Target, a putative bacterial transposase: MEFDSNAHSVFLLNYHLILVVKYRRKVFDDTISERAKEIFSRIAPNYNISLQEWGHDEDHVHILFSAHPKTAISKFINAYKSASSRLLKKEYPSIREKLWKEQFWSQSFCLLTTGGAPLEIVKEYIQTQGQR

Starting nanobody (VHH), numbered sequentially along the chain: EVQLVESGGGLVQPGRSLTLSCAASGFISSVSIMGWYRQAPGKQRELVAAIDSKITIYADSVKGRFTISRDNAKNSIYLQMNSLRPEDTALYYCARHQLTPDPPWRAYWGQGTQVTVSS

The two are predicted to dock like this:
């Protein structure tokens, strides 16, 4: 087996991710954003994900990261959203005052990749849209 | 309902440059990402470059040759394509992904502008 799949799968894909606070609640300042970035960097290696760039506004974050083509991106995003929501609310109680029913992240997010994959949007949001 | 209008495509010789433009109009959201995709005959559409207020991203195949930029006042993006190669030949699409009230996150596409690199 001269052509090991690992040798041919070493090239990485770049992902541009935007996560938005539910209902556009303005929870981020520089301090909270830096902590959210640290949480991302702590979790990402467990999924073979490397953070490349981070930016924020008051109600969303912009994230550039690289990953192996086989990486379970959806699982990573769910894990990060769960961990960051829990830790940030615990460490910065003022966040809870800004949230509606303690819901931190919007279910949907924008994800683009250099691999030509279509934008990944959480299907659960699409299913609940008709219930309003 | 967002409309995207691309321009600037054409036929050019290898090694030359082109600038693509894309203007967005209609209901414009403040949380958005715009970019350029391309599709060559017989190939899948691929992201070339994308930009938002904080971050840009480039496909490896164009890094160092192409530059994406934006003009927020005009809701427009541009793609400066330098050192063009025959493999850059494709239909180039502008896309805008923006946060909307219902549904959240909508993708809008232009009609495309043809770029042909040939001697």
């Amino acid at each position: 087996m001269e052509f090991d799949s690992n040798a041919h799968s070493v090239f990485l894909l770049n992902y541009h991710l935007i996560l938005v606070v539910k209902y556009r609640r303005k929870v981020f300042d520089d301090t909270i954003s830096e902590r959210a970035k640290e949480i991302f960097s702590r979790i990402a290696p467990n999924y073979n994900i490397s953070l490349q760039e981070w930016g924020h506004d008051e109600d969303h974050v912009h994230i550039l990261f690289s990953a192996h083509p086989k990486t379970a991106i959806s699982k990573f995003i769910n894990a990060y959203k769960s961990a960051s929501s829990r830790l940030l609310k615990k460490e910065y109680p003022s966040i809870r005052e800004k949230l509606w029913k303690e819901q931190f992240w919007s279910q949907s997010f924008c994800l683009l990749t250099t691999g030509g994959a279509p934008l990944e949007i959480v299907k659960e949001y699409i299913q609940t849209q008709g219930q309003r | 309902e967002v409309q995207l209008v691309e321009s600037g495509g054409g036929l050019v010789q290898p090694g030359r440059s082109l600038t693509l433009s894309c203007a967005a109009s209609g209901f414009i959201s403040s949380v958005s990402i715009m970019g350029w995709y391309r599709q060559a005959p017989g190939k899948q559409r691929e992201l070339v470059a994308a930009i938002d207020s904080k971050i840009t991203i480039y496909a490896d195949s164009v890094k160092g040759r192409f530059t994406i930029s934006r003009d927020n006042a005009k809701n427009s993006i541009y793609l400066q394509m330098n050192s063009l190669r025959p493999e850059d030949t494709a239909l180039y699409y502008c896309a805008r992904h923006q946060l909307t009230p219902d549904p959240p996150w909508r993708a809008y596409w232009g009609q495309g502008t043809q770029v042909t690199v040939s001697s």

All structures and binding effects below are computational predictions, presumably reasonable estimates but not measurements.

## Step 1: L99E+P101W

In the binder's CDR3, Leu99 lay against target Val20, and Pro101 grazed target Tyr125. With L99E+P101W in place, the binder was predicted to fall far short of the starting sequence, which remained the working design. No reliable pose emerged. A charge beside nonpolar Val20 may have been costly, but the two mutations were not tested separately.

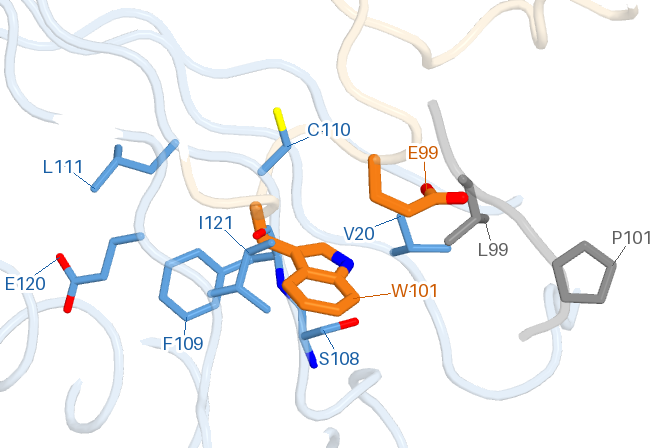
L99E+P101W overlaid on the earlier pose, with old side chains gray, new ones orange and target residues, including Val20 and Phe109, blue. The close-ups each come from a single predicted structure, whose polar contacts are dashed; the discussion ignores those that don't recur across predictions.

## Step 2: V31I

Val31 of CDR1 rested on target His60. In this binder, V31I reduced predicted binding and was dropped. The variant could not be placed with confidence; the site may lack room for an extra methyl group.

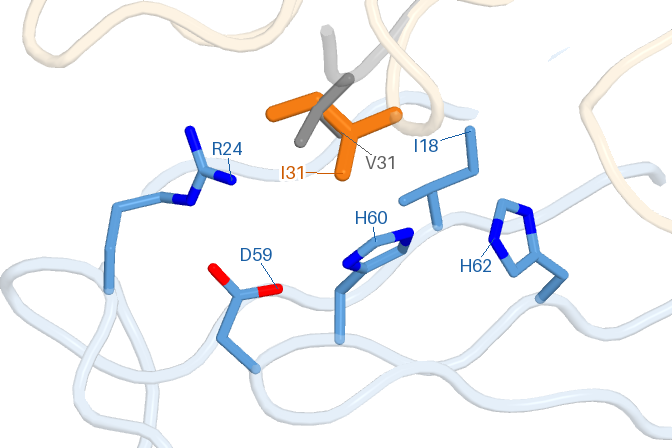
V31I on the earlier pose, near target Arg24 and His60.

## Step 3: D52S

Asp52 of CDR2 packed against target His16 and His62 and hydrogen-bonded to both. As a result of D52S, predicted affinity was lost, so aspartate stayed. The new pose was uncertain, but short, neutral serine probably could not bridge the histidines.

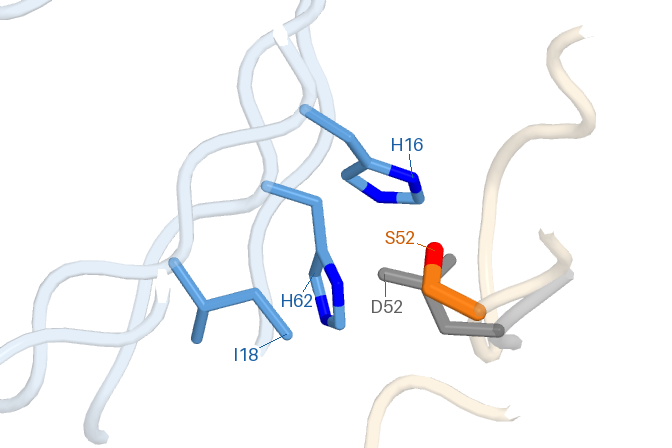
D52S on the earlier pose, near target His16 and His62.

## Step 4: I55Y

Ile55 of CDR2 sat on the target's strands, contacting His16, Glu53, His62, Ile63 and Leu64. Modelled binding after I55Y was weaker, and the mutation was discarded. No dependable complex was obtained; the larger, flat ring may have fitted this patch poorly.

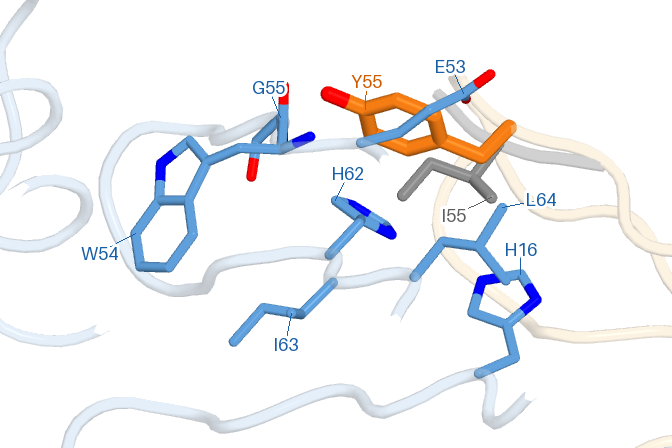
I55Y on the earlier pose, near target Glu53, His62 and Leu64.

## Step 5: W105S

Trp105 of CDR3 covered target Ile18, Ser108, Phe109 and Cys110. The main finding for W105S was that it weakened the predicted interaction, so tryptophan was retained. Although the new contacts were uncertain, serine presumably left this largely nonpolar surface uncovered.

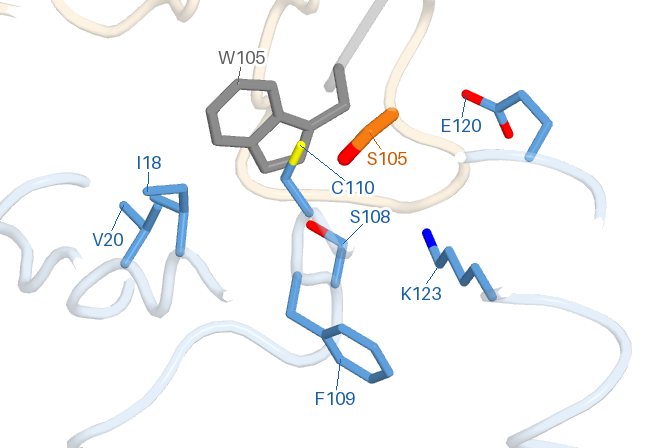
W105S with target Ile18, Ser108, Phe109 and Cys110.

## Step 6: D102T

Asp102 of CDR3 had no consistent contact with the target. With D102T in place, the binder was predicted to underperform the working design, which was kept. The variant's placement was unreliable, and the contacts offered no explanation.

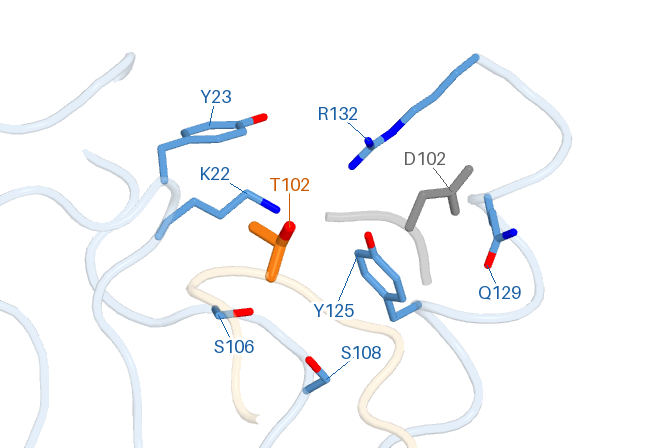
D102T on the earlier pose, near target Lys22, Tyr125 and Arg132.

## Step 7: P103D

Pro103, also in CDR3, had no stable partner on the target. In this binder, P103D boosted predicted binding and entered the working design. Asp103 formed a salt bridge with target Lys22, a hydrogen bond to Ser106 and a backbone hydrogen bond to Ser108. Binder Ile33 also reached target Cys110, and binder Asp52 reached target Ile18. The carboxylate probably anchored CDR3 to the polar loops beside the target's strands.

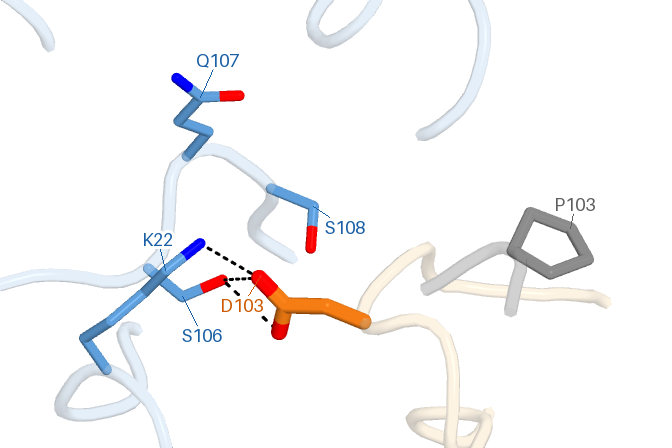
P103D with target Lys22, Ser106 and Ser108, the old binder overlaid on the new pose.

## Step 8: I55A

Binder Ile55 occupied the strand surface around target His16, His62 and Leu64. As a result of I55A, much predicted affinity was lost, and isoleucine stayed. No trustworthy pose was found. A lone methyl group was probably too small to reproduce the branched side chain's packing.

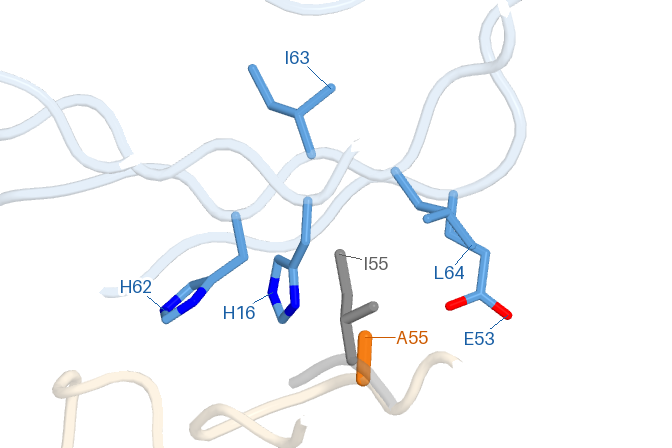
I55A on the earlier pose, near target His16, His62 and Leu64.

## Step 9: S30Y

Ser30 of CDR1 hydrogen-bonded to target Arg24. Computed binding after S30Y was weaker, so serine was kept. Tyr30 lay against target Arg24 and His60 without that bond. Binder Ile33 and His97 lost contact with target Cys110, as did binder Asp52 with target Ile18, suggesting that the ring shifted the binder.

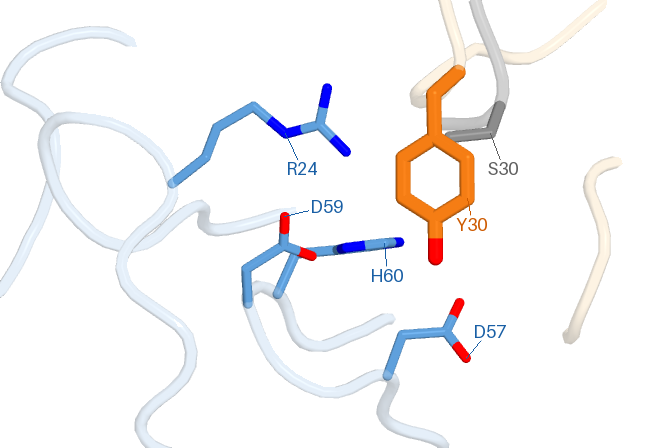
S30Y with target Arg24 and His60.

## Step 10: I33Y

Ile33 of CDR1 touched target His16, Ile18, Cys110 and Leu112, all in strands. The key point about I33Y was that it greatly weakened the modelled interaction, and it was rejected. The resulting pose was doubtful; tyrosine was probably too bulky for so enclosed a position.

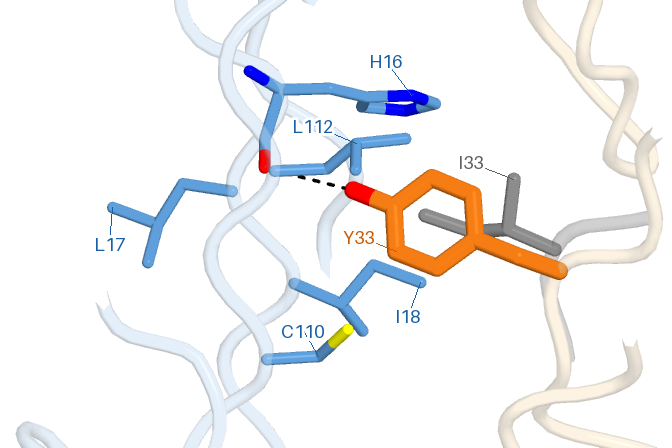
I33Y with target His16, Ile18, Cys110 and Leu112.

## Step 11: R106N

Arg106 of the binder's CDR3 made no lasting target contact. With R106N in place, the binder was predicted to trail the working design by a wide margin, so arginine remained. The complex was poorly defined. Direct contacts did not explain the loss, though arginine might support the loop's shape.

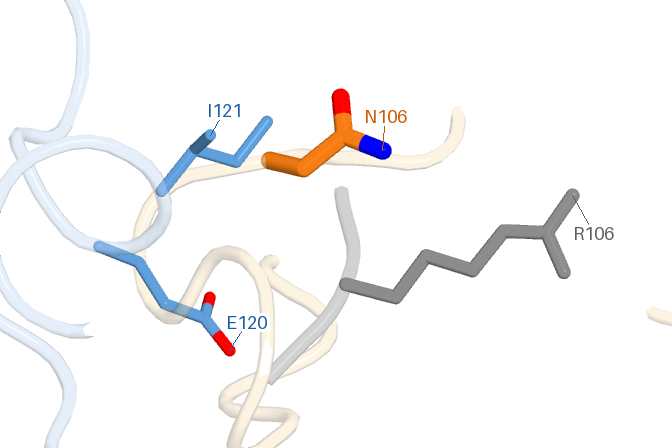
R106N on the earlier pose, near target Glu120 and Ile121.

## Step 12: D52G+D103N

Binder Asp52 hydrogen-bonded to target His16 and His62, while binder Asp103 engaged target Lys22, Ser106 and Ser108. In this binder, D52G+D103N sharply reduced predicted binding and was not adopted. No reliable pose resulted. Glycine has no side chain to reach the histidines, and asparagine cannot form a salt bridge, so either or both could have been responsible.

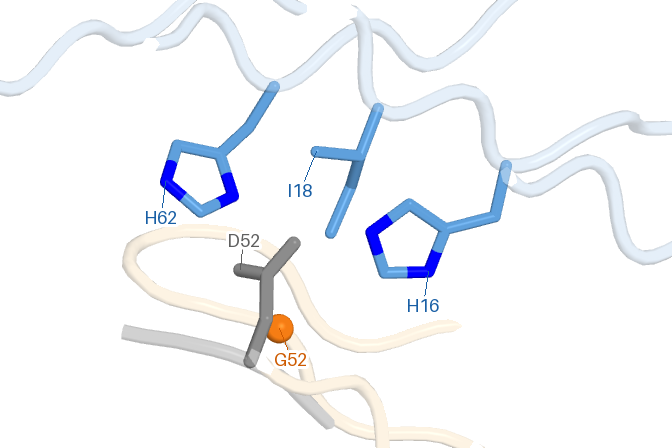
D52G on the earlier pose, near target His16, Ile18 and His62.

## Step 13: V31I+I55S

Binder Val31 met target His60, and binder Ile55 met the patch around target His62 and Leu64. As a result of V31I+I55S, computed affinity fell steeply, and neither mutation was kept. The new contacts could not be assigned. V31I alone had cost less in an earlier background, suggesting that small, polar Ser55 added to the loss.

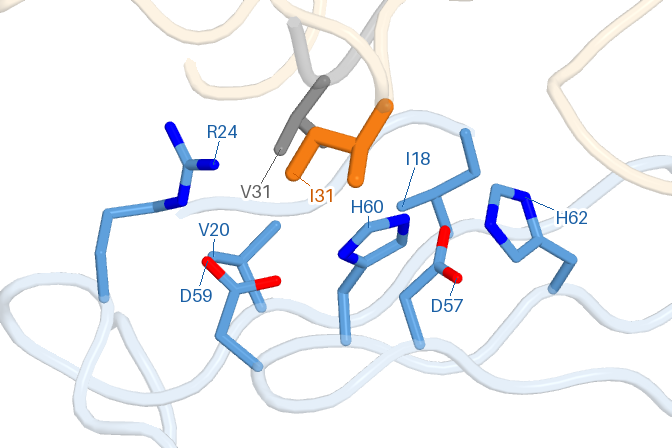
V31I on the earlier pose, near target Arg24, Asp59 and His60.

## Step 14: D52L+P104G

Binder Asp52 contacted target His16, Ile18 and His62, whereas Pro104 of CDR3 only brushed target Ser108. Predicted binding after D52L+P104G was far weaker, leaving the working design unchanged. The pose was unresolved. Leucine's side chain cannot hydrogen-bond and glycine may have loosened CDR3, but their contributions could not be separated.

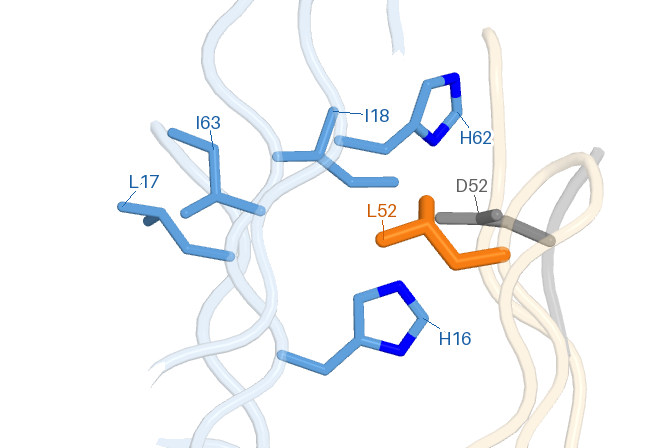
D52L on the earlier pose, near target His16, Ile18 and His62.

## Step 15: P104K

Binder Pro104 made only glancing contact with target Ser108. The main finding for P104K was that it strengthened the predicted interaction, and it was carried forward. Lys104 touched Ser108 just as lightly. Binder Leu99 gained contact with target Arg24, while binder Ile33 and Asp52 parted from target Cys110 and Ile18, respectively. These changes did not clearly explain the gain; replacing proline may have let the loop settle differently.

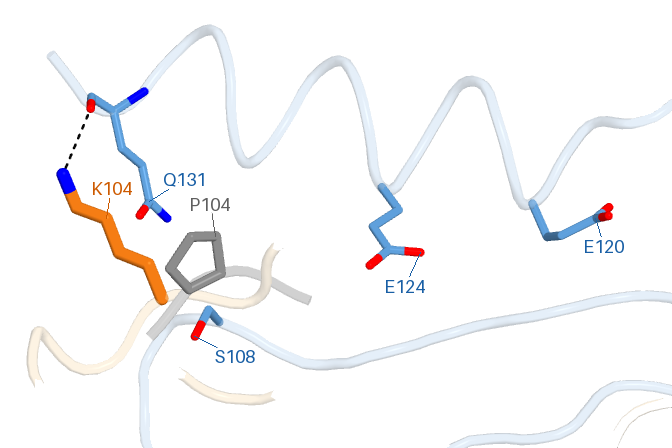
P104K with target Ser108, Glu120 and Glu124.

## Step 16: D52Y

Binder Asp52 still bridged target His16 and His62. With D52Y in place, the binder was predicted to underperform the working design badly, and aspartate was retained. Tyr52 packed against target His16, Ile18, His60 and His62 but hydrogen-bonded only to His60. Binder Lys54 lost its bond to the target His56 backbone and its contact with His62, and binder Ile55 left target Ile63. The ring probably displaced CDR2, and its wider packing did not appear to compensate for the lost bonds.

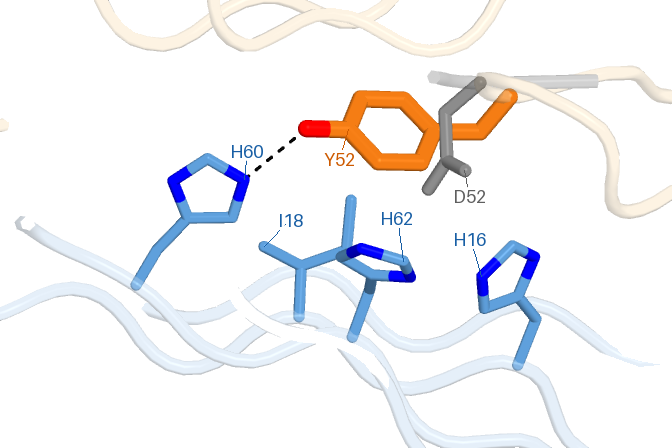
D52Y with target His16, Ile18, His60 and His62.

## Step 17: H97Y+L99Y

In CDR3, His97 rested on target Cys110 and Leu112, and Leu99 on target Val20 and Arg24. In this binder, H97Y+L99Y boosted predicted binding, and both were adopted. The tyrosines kept those contacts, and Tyr99 added a hydrogen bond to the target Tyr23 backbone. Binder Asp103 gained packing against target Lys22, and the backbone hydrogen bond to target Ser108 passed from Asp103 to binder Trp105. The rings may have seated CDR3 more snugly, but neither was tested alone.

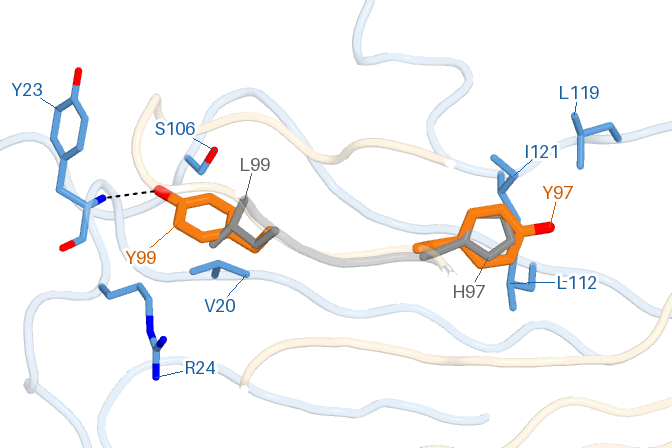
H97Y+L99Y with target Val20, Tyr23, Arg24 and Leu112.

## Final design and target preferences

The best variant combined H97Y+L99Y+D103 and Lys104, the latter two from P103D and P104K. It had a confidently modelled interface and was predicted to bind far better than the starting design.

Final sequence: EVQLVESGGGLVQPGRSLTLSCAASGFISSVSIMGWYRQAPGKQRELVAAIDSKITIYADSVKGRFTISRDNAKNSIYLQMNSLRPEDTALYYCARYQYTPDDKWRAYWGQGTQVTVSS

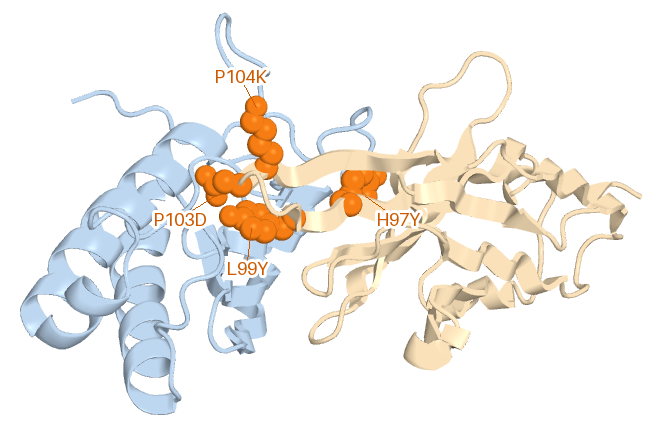
The final complex, with the target pale blue, the binder pale orange and side chains that differ from the start as orange spheres.

The predictions favored compact, branched binder side chains on the target's strands: Val31 against His60, Ile33 against Ile18 and Leu112, and Ile55 against His62 and Leu64. Binder Ile57 and Leu47 extended this surface to target Thr114 but were not varied. Larger rings suited CDR3, with Trp105 over target Ile18, Phe109 and Cys110, and Tyr97 and Tyr99 favored as a pair.

The preferred polar anchors were binder Asp52 for target His16 and His62, Asp103 for target Lys22 and Ser106, and Ser30 for target Arg24. Lysine was favored over proline at binder position 104 despite little contact.

The predictions argued against tyrosine at binder positions 30, 33, 52 and 55, enlarging Val31, shrinking Ile55 or Trp105, and replacing Asp52. They also favored keeping binder Asp102 and Arg106, although neither steadily touched the target.